Student: The target is ribosome-binding factor A from Chloroflexota: MTRRQEQLNSQMMEILSTVVQSEMQDPRLQMLNVTRIQVNRDASHAMIYVVSLDKEHTPEEIETALGHAKGFLRSVLAQTLDLRHTPDLTFRYDKAAEGTERIMSLFDQIAEERSKNPPHFDEEPNE

The starting nanobody, numbered sequentially along its chain: QVQLVESGGGLVQAGGSLRLSCAASGFTSGIFVMRWYRQAPGKEREWVAAILVRGSLGYYADSVKGRFTISRDNAKNTVYLQMNSLKPEDTAVYYCNVAVRRGGDDFEDYWGQGTQVTVSA

Predicted structure:
């Protein structure tokens, strides 16, 4: 990857990990972690790999739910970063990473953070 | 009813520091992202920095990376821009901006009135 691709990959990783942990309302998407992102050379597309501790939904169901959330996640990137072109996103369940000690450690960290700062809504504008 | 109030601007010598604040009030929906923009005379408004309300990391324009730090105080519903190693080219009116998620994939922007930052050579 080029230096620009590496920077975008890192920013997207941080932004999407934050949003997946705190802003997803679909119950199928409540136990997700982003494991890696692959951005193509011209930054027109990114593959987003995820894992979940959700035992009630299949990888395919989770990928489908993320597909429905694609528009929102692209808008998050556009609102947060000053990009000329926001990449199209594709989601894939990271079966190879599932169950590793590293991934289990990340989920333990998320559970600790939620106990300290539970998800909630503070305020909204009137419309 | 909704308000964004910037403060902390002023005149400073090159190499100096300022901290800008933006207090948000009147929002009944959750603010999603808070941003700083600036506009120098005769130029278009440009993005400076952003922070997600639920995130801890800031994102920056290349021209300010390493010198400016964005942060947020959740209890005060306030965003800050710490500006270090200021240069004359940082002279501008600095605007606070917030985006609130509307329905679906849409966001609605709200803007403050701005605070002047002047950096003398």
């Amino acid at each position: 990857m080029t230096r620009r691709q590496e920077q975008l990959n890192s920013q997207m990783m941080e932004i999407l990990s934050t949003v997946v942990q705190s802003e997803m309302q679909d119950p199928r998407l409540q136990m997700l972690n982003v494991t890696r992102i692959q951005v193509n050379r011209d930054a027109s597309h990114a593959m987003i790999y995820v894992v979940s501790l959700d035992k009630e939904h299949t990888p395919e169901e989770i990928e489908t739910a993320l597909g429905h959330a694609k528009g929102f996640l692209r808008s998050v990137l556009a609102q947060t970063l000053d990009l000329r072109h926001t990449p199209d996103l594709t989601f894939r369940y990271d079966k190879a990473a599932e169950g590793t000690e590293r991934i289990m450690s990340l989920f333990d960290q998320i559970a600790e953070e939620r106990s300290k700062n539970p998800p909630h809504f503070d305020e909204e504008p009137n419309e | 009813q909704v308000q964004l109030v910037e403060s902390g601007g002023g005149l400073v010598q090159a190499g100096g520091s300022l901290r800008l604040s933006c207090a948000a009030s009147g929002f009944t929906s959750g603010i999603f992202v808070m941003r700083w923009y600036r506009q120098a005379p005769g130029k278009e408004r440009e993005w400076v920095a952003a922070i997600l309300v639920r995130g801890s990391l800031g994102y920056y324009a290349d021209s300010v990376k390493g010198r400016f730090t964005i942060s947020r105080d959740n209890a005060k519903n306030t965003v800050y821009l710490q500006m270090n190693s200021l240069k004359p080219e940082d002279t501008a009116v600095y605007y606070c901006n917030v985006a609130v998620r509307r329905g679906g994939d849409d966001f609605e922007d709200y803007w403050g009135q701005g605070t002047q930052v002047t950096v003398s050579a």

Tutor: All the structures and binding effects we discuss are computed rather than measured.

Student: What does S29H do to complex formation?

Tutor: It is predicted to leave it about the same. In the binder's CDR1, neither Ser29 nor His29 keeps a lasting hold on the target. Binder Leu52 loses contact with target Thr18, at no evident cost. The starting design remains our baseline.

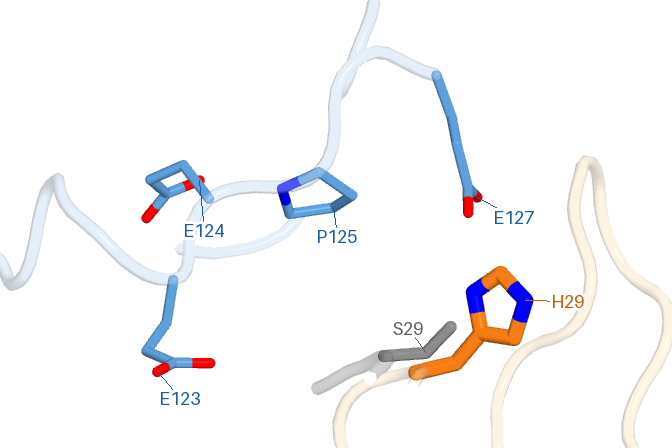
S29H near target Glu123, Glu124, Pro125 and Glu127, with the old side chain gray, the new one orange and the target's residues blue. Only one of the repeated predictions is pictured each time, with dashes for its possible hydrogen bonds; the text counts only contacts that most of the models share.

Student: Is R35Q a help, a hindrance or neither?

Tutor: A major predicted hindrance. Arg35 in CDR1 hydrogen-bonds to target Gln79, including its backbone, whereas the mutant has no reliable docked position. Glutamine can form hydrogen bonds too, but it may lack the necessary reach or charge.

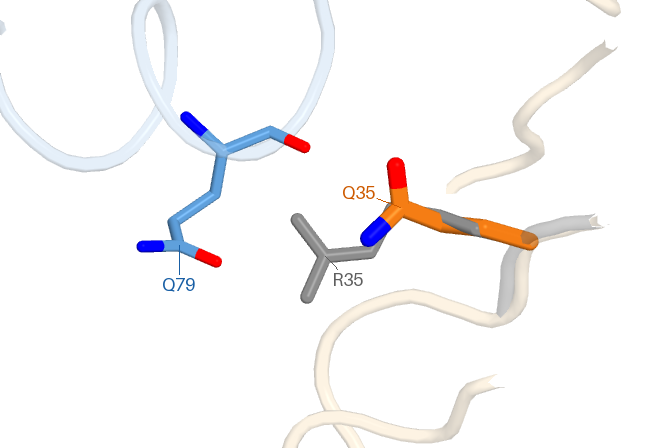
R35Q laid onto the baseline pose, with target Gln79.

Student: What would you expect from R54W?

Tutor: Expect much weaker binding. Arg54 in CDR2 lies against target Ser22 and Glu23, forming a salt bridge with the latter. With tryptophan, the binder's placement becomes uncertain. A bulky, neutral ring cannot replace that charge pairing, which is a plausible cause.

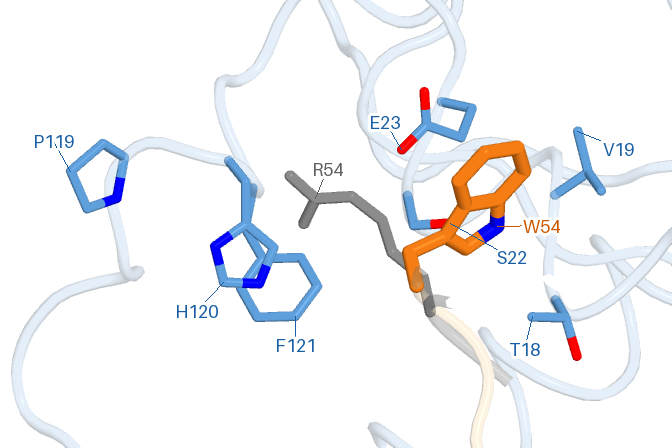
R54W with target residues including Thr18, Val19, Ser22 and Glu23.

Student: What happens if I introduce I31R, A50D and F107Y together?

Tutor: Predicted binding drops sharply, and no convincing complex emerges. In the baseline, Ile31 has no regular partner, Ala50 in CDR2 sits against target Thr80, and Phe107 in CDR3 meets target Phe72, Ser75 and Gln79. Burying a charge at position 50 could be costly, but no swap can be blamed individually.

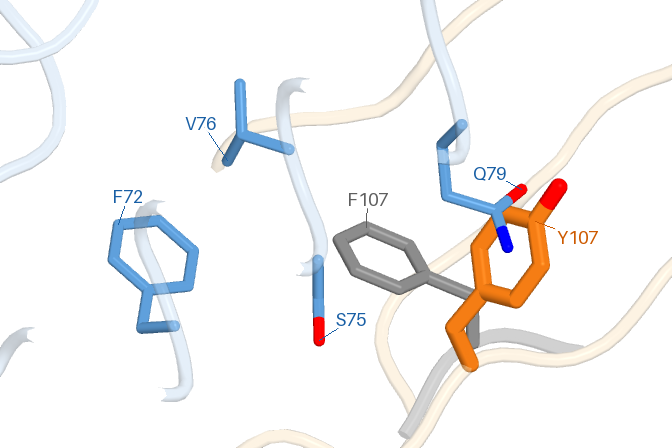
F107Y laid onto the baseline pose, with target Phe72, Ser75, Val76 and Gln79.

Student: True or false: R35Y changes binding very little.

Tutor: False; modelled binding deteriorates badly. Arginine's hydrogen bonds to target Gln79 again give way to an unresolved pose. Tyrosine is large and has a hydroxyl, but its rigid ring apparently cannot stand in for a flexible, charged side chain.

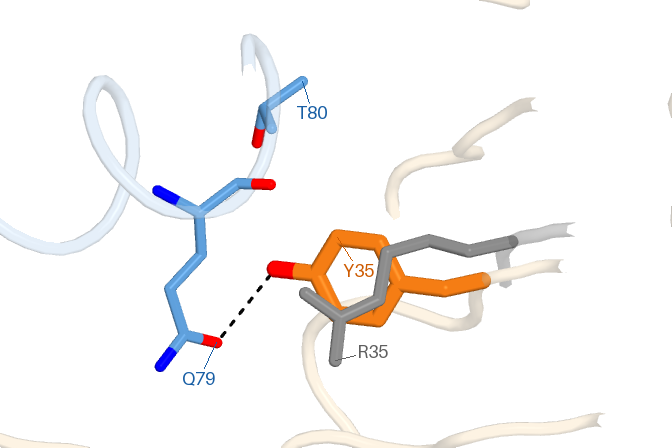
R35Y with target Gln79 and Thr80.

Student: Does the mutant with R35P, L57V and F107E gain or lose affinity?

Tutor: It is predicted to lose a great deal, with no dependable binding mode. The swaps alter the binder's link to target Gln79, its CDR2 contact with Glu14 and its aromatic contact with Phe72. Losing Arg35 might suffice, given the earlier mutants, so we learn little about the other two.

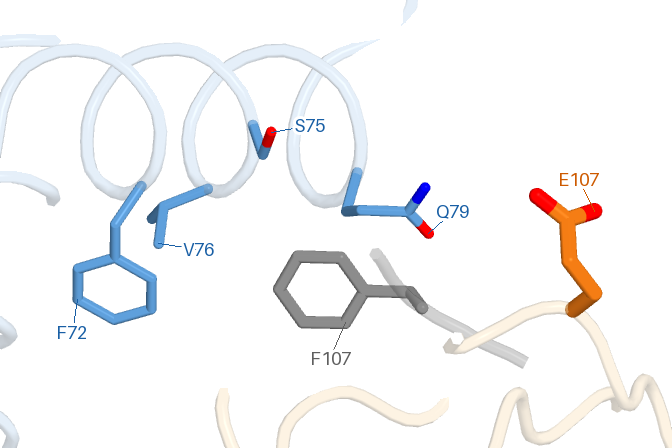
F107E laid onto the baseline pose, with target Phe72, Ser75, Val76 and Gln79.

Student: How does F107S affect complex formation?

Tutor: Hardly at all, by prediction. The ring's packing against target Phe72, Ser75 and Gln79 is replaced by a serine hydrogen bond to Gln79. Binder Arg35 also loses one of its bonds to Gln79, and binder Phe32 lets go of target Glu23. The new bond may offset those losses, but the baseline keeps Phe107.

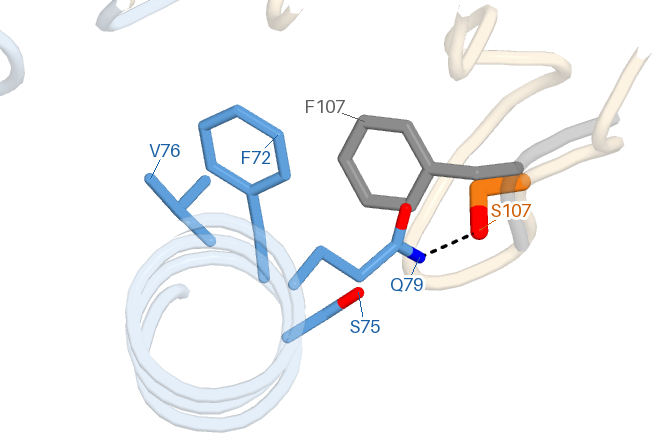
F107S with target Phe72, Ser75, Val76 and Gln79.

Student: What is your verdict on S29T?

Tutor: Neither a help nor a hindrance, as modelled. Threonine, like the serine it replaces, finds no consistent partner on the target, so its extra methyl probably has little to act on. Ser29 stays.

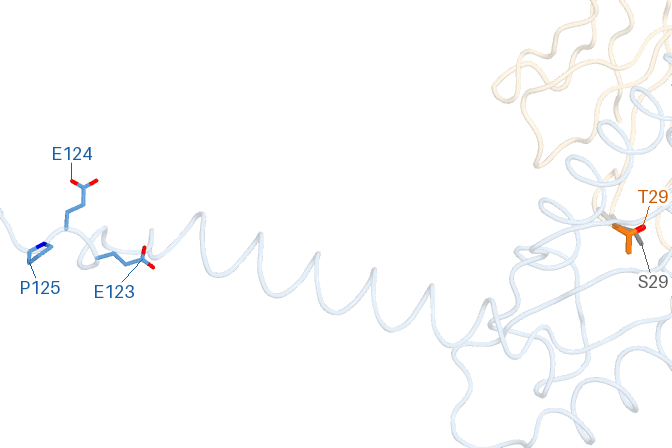
S29T near target Glu123, Glu124 and Pro125.

Student: What should I expect from T28Y, L57Y and Y59I?

Tutor: Expect far weaker binding, with no trustworthy pose. In the baseline, Thr28 is not engaged, Leu57 touches target Glu14, and Tyr59 in CDR2 spans target Gln11, Ile15, Thr80 and Leu81. Isoleucine probably cannot cover that patch as a broad ring does, though the other swaps may contribute.

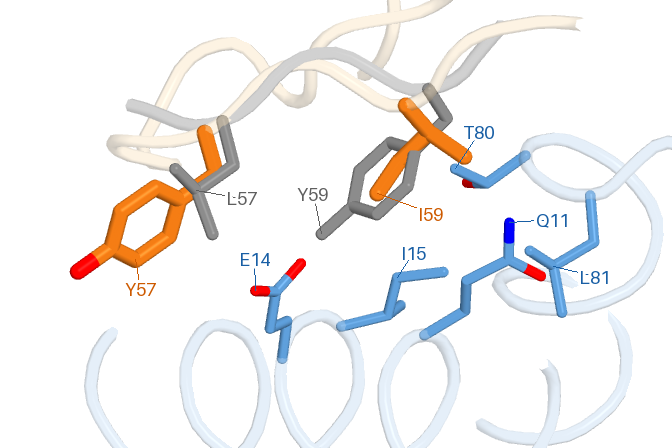
Y59I and L57Y with target Gln11, Glu14, Ile15, Thr80 and Leu81.

Student: Suppose I make F27N, G30H and F32Y in CDR1. What happens?

Tutor: Computed binding falls steeply, and the complex becomes ill-defined. Of the three original residues, only Phe32 steadily touches the target, at Glu23 and Val76. An added hydroxyl might fit poorly there, or replacing Phe27 and Gly30 might reshape the loop; this mutant cannot separate those explanations.

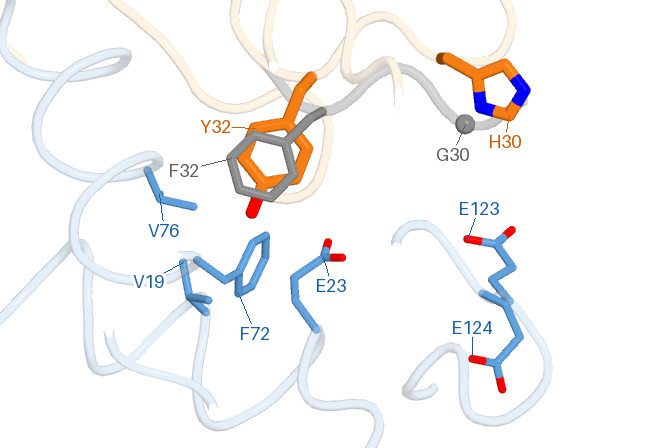
F32Y and G30H with target residues including Val19, Glu23, Phe72 and Val76.

Student: True or false: D105L makes little difference.

Tutor: False; predicted binding weakens. Asp105 in CDR3 nestles against target Gly71 and Phe72, hydrogen-bonds to the backbone of Phe72, and uses its own backbone to bond with Ser75. Leucine retains only the packing against Phe72, suggesting that it fits this spot less closely.

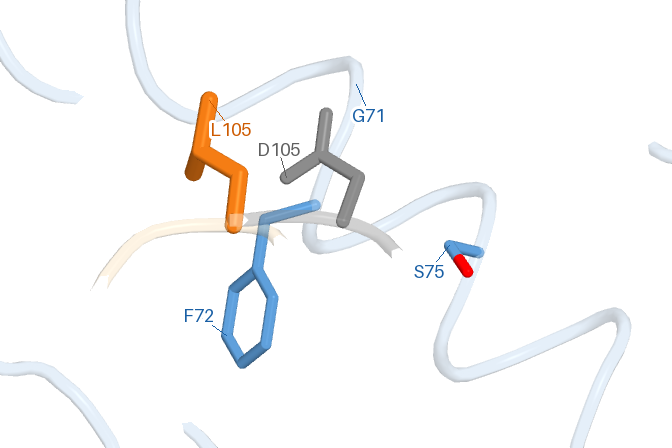
D105L with target Gly71, Phe72 and Ser75.

Student: Do V33D, R54S and R102K together gain or lose affinity?

Tutor: They bring a heavy predicted loss, and the binder has no credible placement. Val33 in CDR1 only grazes target Gln79 and Thr80, while Arg102 in CDR3 has no persistent contact. Serine cannot reproduce Arg54's salt bridge to target Glu23, and Asp33 may put a charge where it is poorly solvated. Either could be responsible.

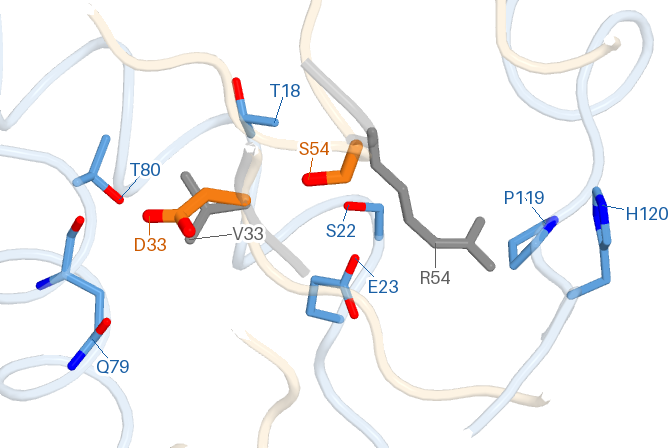
R54S and V33D laid onto the baseline pose, with target residues including Ser22, Glu23, Gln79 and Thr80.

Student: What do R54K, D105P and D109S do to complex formation?

Tutor: It is predicted to be favoured, and this mutant becomes the baseline. Lys54 preserves the salt bridge to target Glu23, although with less packing. Pro105 gives up aspartate's hydrogen bonds but, unlike leucine, stays against both target Gly71 and Phe72. In CDR3, Ser109 loses Asp109's faint contact with target Gln79. Proline may stiffen the loop usefully, but the contacts don't explain the gain, and the credit belongs to the set.

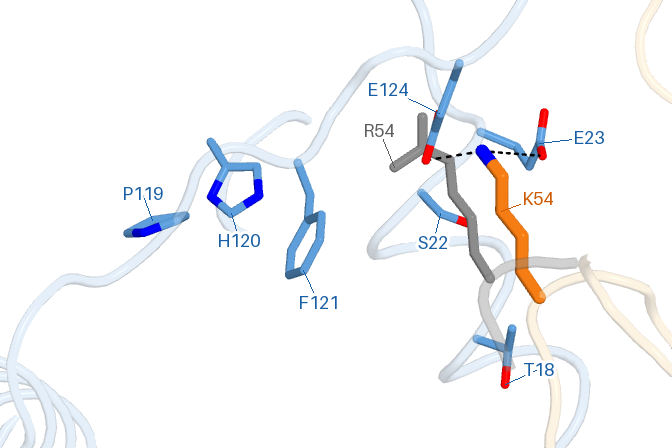
R54K with target residues including Thr18, Ser22 and Glu23.

Student: On that baseline, is V33M a help or a hindrance?

Tutor: A predicted help, so it is carried forward too. Where valine just brushes target Gln79 and Thr80, the longer methionine rests against both, probably filling spare room. Binder Phe32 gains target Phe72 and loses Val19, while binder Leu52 loses target Ile15 and Thr18.

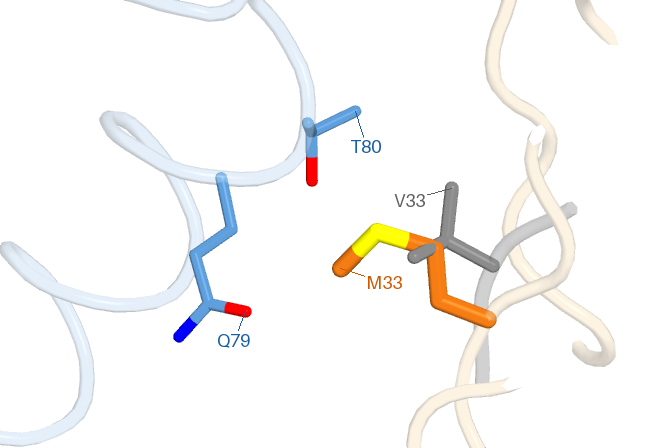
V33M with target Gln79 and Thr80.

Student: What would you expect from adding G55R?

Tutor: Expect much weaker binding. Gly55 in CDR2 skims target Thr18; arginine makes fuller contact with it, and binder Lys54 gains packing against target Glu23. Those contacts don't account for the loss. Perhaps the loop needs glycine's backbone freedom, so the baseline keeps it.

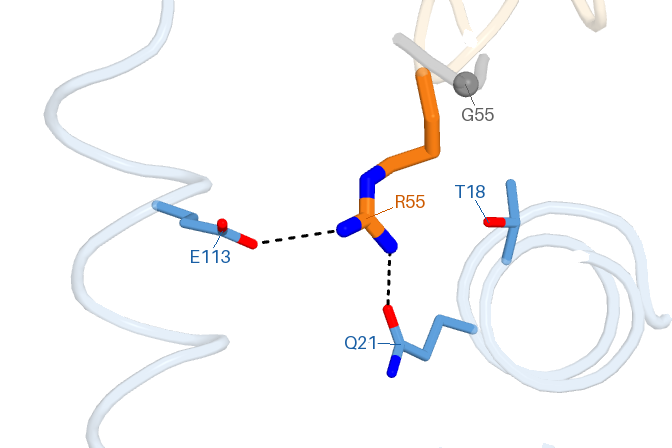
G55R, with the old binder laid onto the new pose, near target Thr18, Gln21 and Glu113.

Student: And what happens with R35H?

Tutor: Predicted binding decreases greatly. In place of arginine's hydrogen bond to target Gln79, histidine bonds to that residue's backbone and touches Thr80. However, the binder shifts: its Met33 leaves target Thr80, and its framework Asp62 loses a salt bridge to target Arg4. A hydrogen bond alone seems insufficient, perhaps because arginine's length or charge helps position the whole binder.

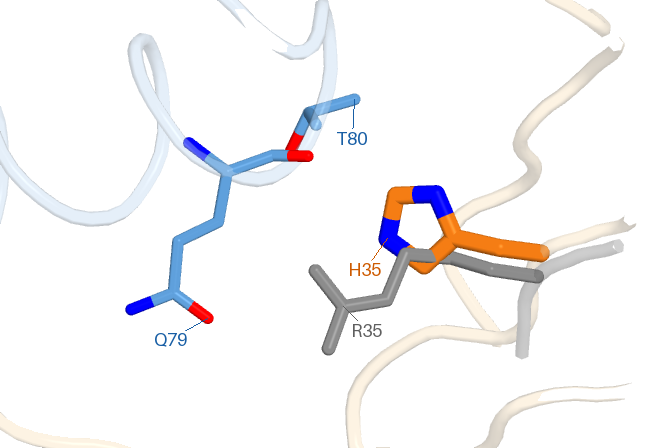
R35H with target Gln79 and Thr80.

Student: Which design is best overall?

Tutor: The one carrying V33M, R54K, D105P and D109S. It has a confidently modelled interface and is predicted to bind far better than the start.

Its sequence is: QVQLVESGGGLVQAGGSLRLSCAASGFTSGIFMMRWYRQAPGKEREWVAAILVKGSLGYYADSVKGRFTISRDNAKNTVYLQMNSLKPEDTAVYYCNVAVRRGGPDFESYWGQGTQVTVSA

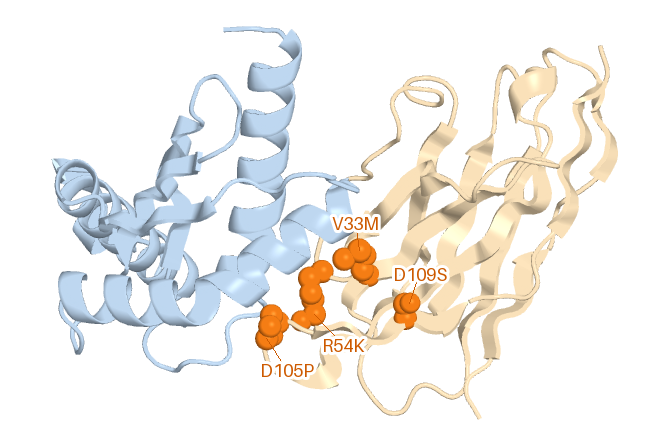
The final complex, with the target pale blue, the binder pale orange and the side chains that differ from the start as orange spheres.

Student: So what does this target want from a binder?

Tutor: The predictions favour close coverage of its largely helical surface, especially around Gln79 and Thr80. On the binder, that means arginine at 35 to bond with Gln79, and methionine at 33 to pack against both. Ala50, Leu52 and Tyr59 also meet target Thr80, with the tyrosine extending to Gln11, Ile15 and Leu81. Keeping Ala50 small and Tyr59 aromatic looks prudent, though neither was changed alone.

Target Glu23 appears to want a positive partner at binder position 54, either lysine or arginine. Target Phe72 is surrounded by binder Phe32, Arg101 and Phe107, although serine is tolerated at 107. Nearby, the final design's Pro105 sits against target Gly71 and makes a backbone hydrogen bond with Ser75. The framework contributes as well: Trp47 meets target Leu81 and Asp82, Asp62 pairs with Arg4, and Lys65 bonds to Gln7.

The predictions argue against replacing Arg35, removing the positive charge at 54, or putting arginine at 55 or leucine at 105, and they show little to gain at 29. They favour swaps that fill space at the interface while preserving the binder's position and its polar anchors.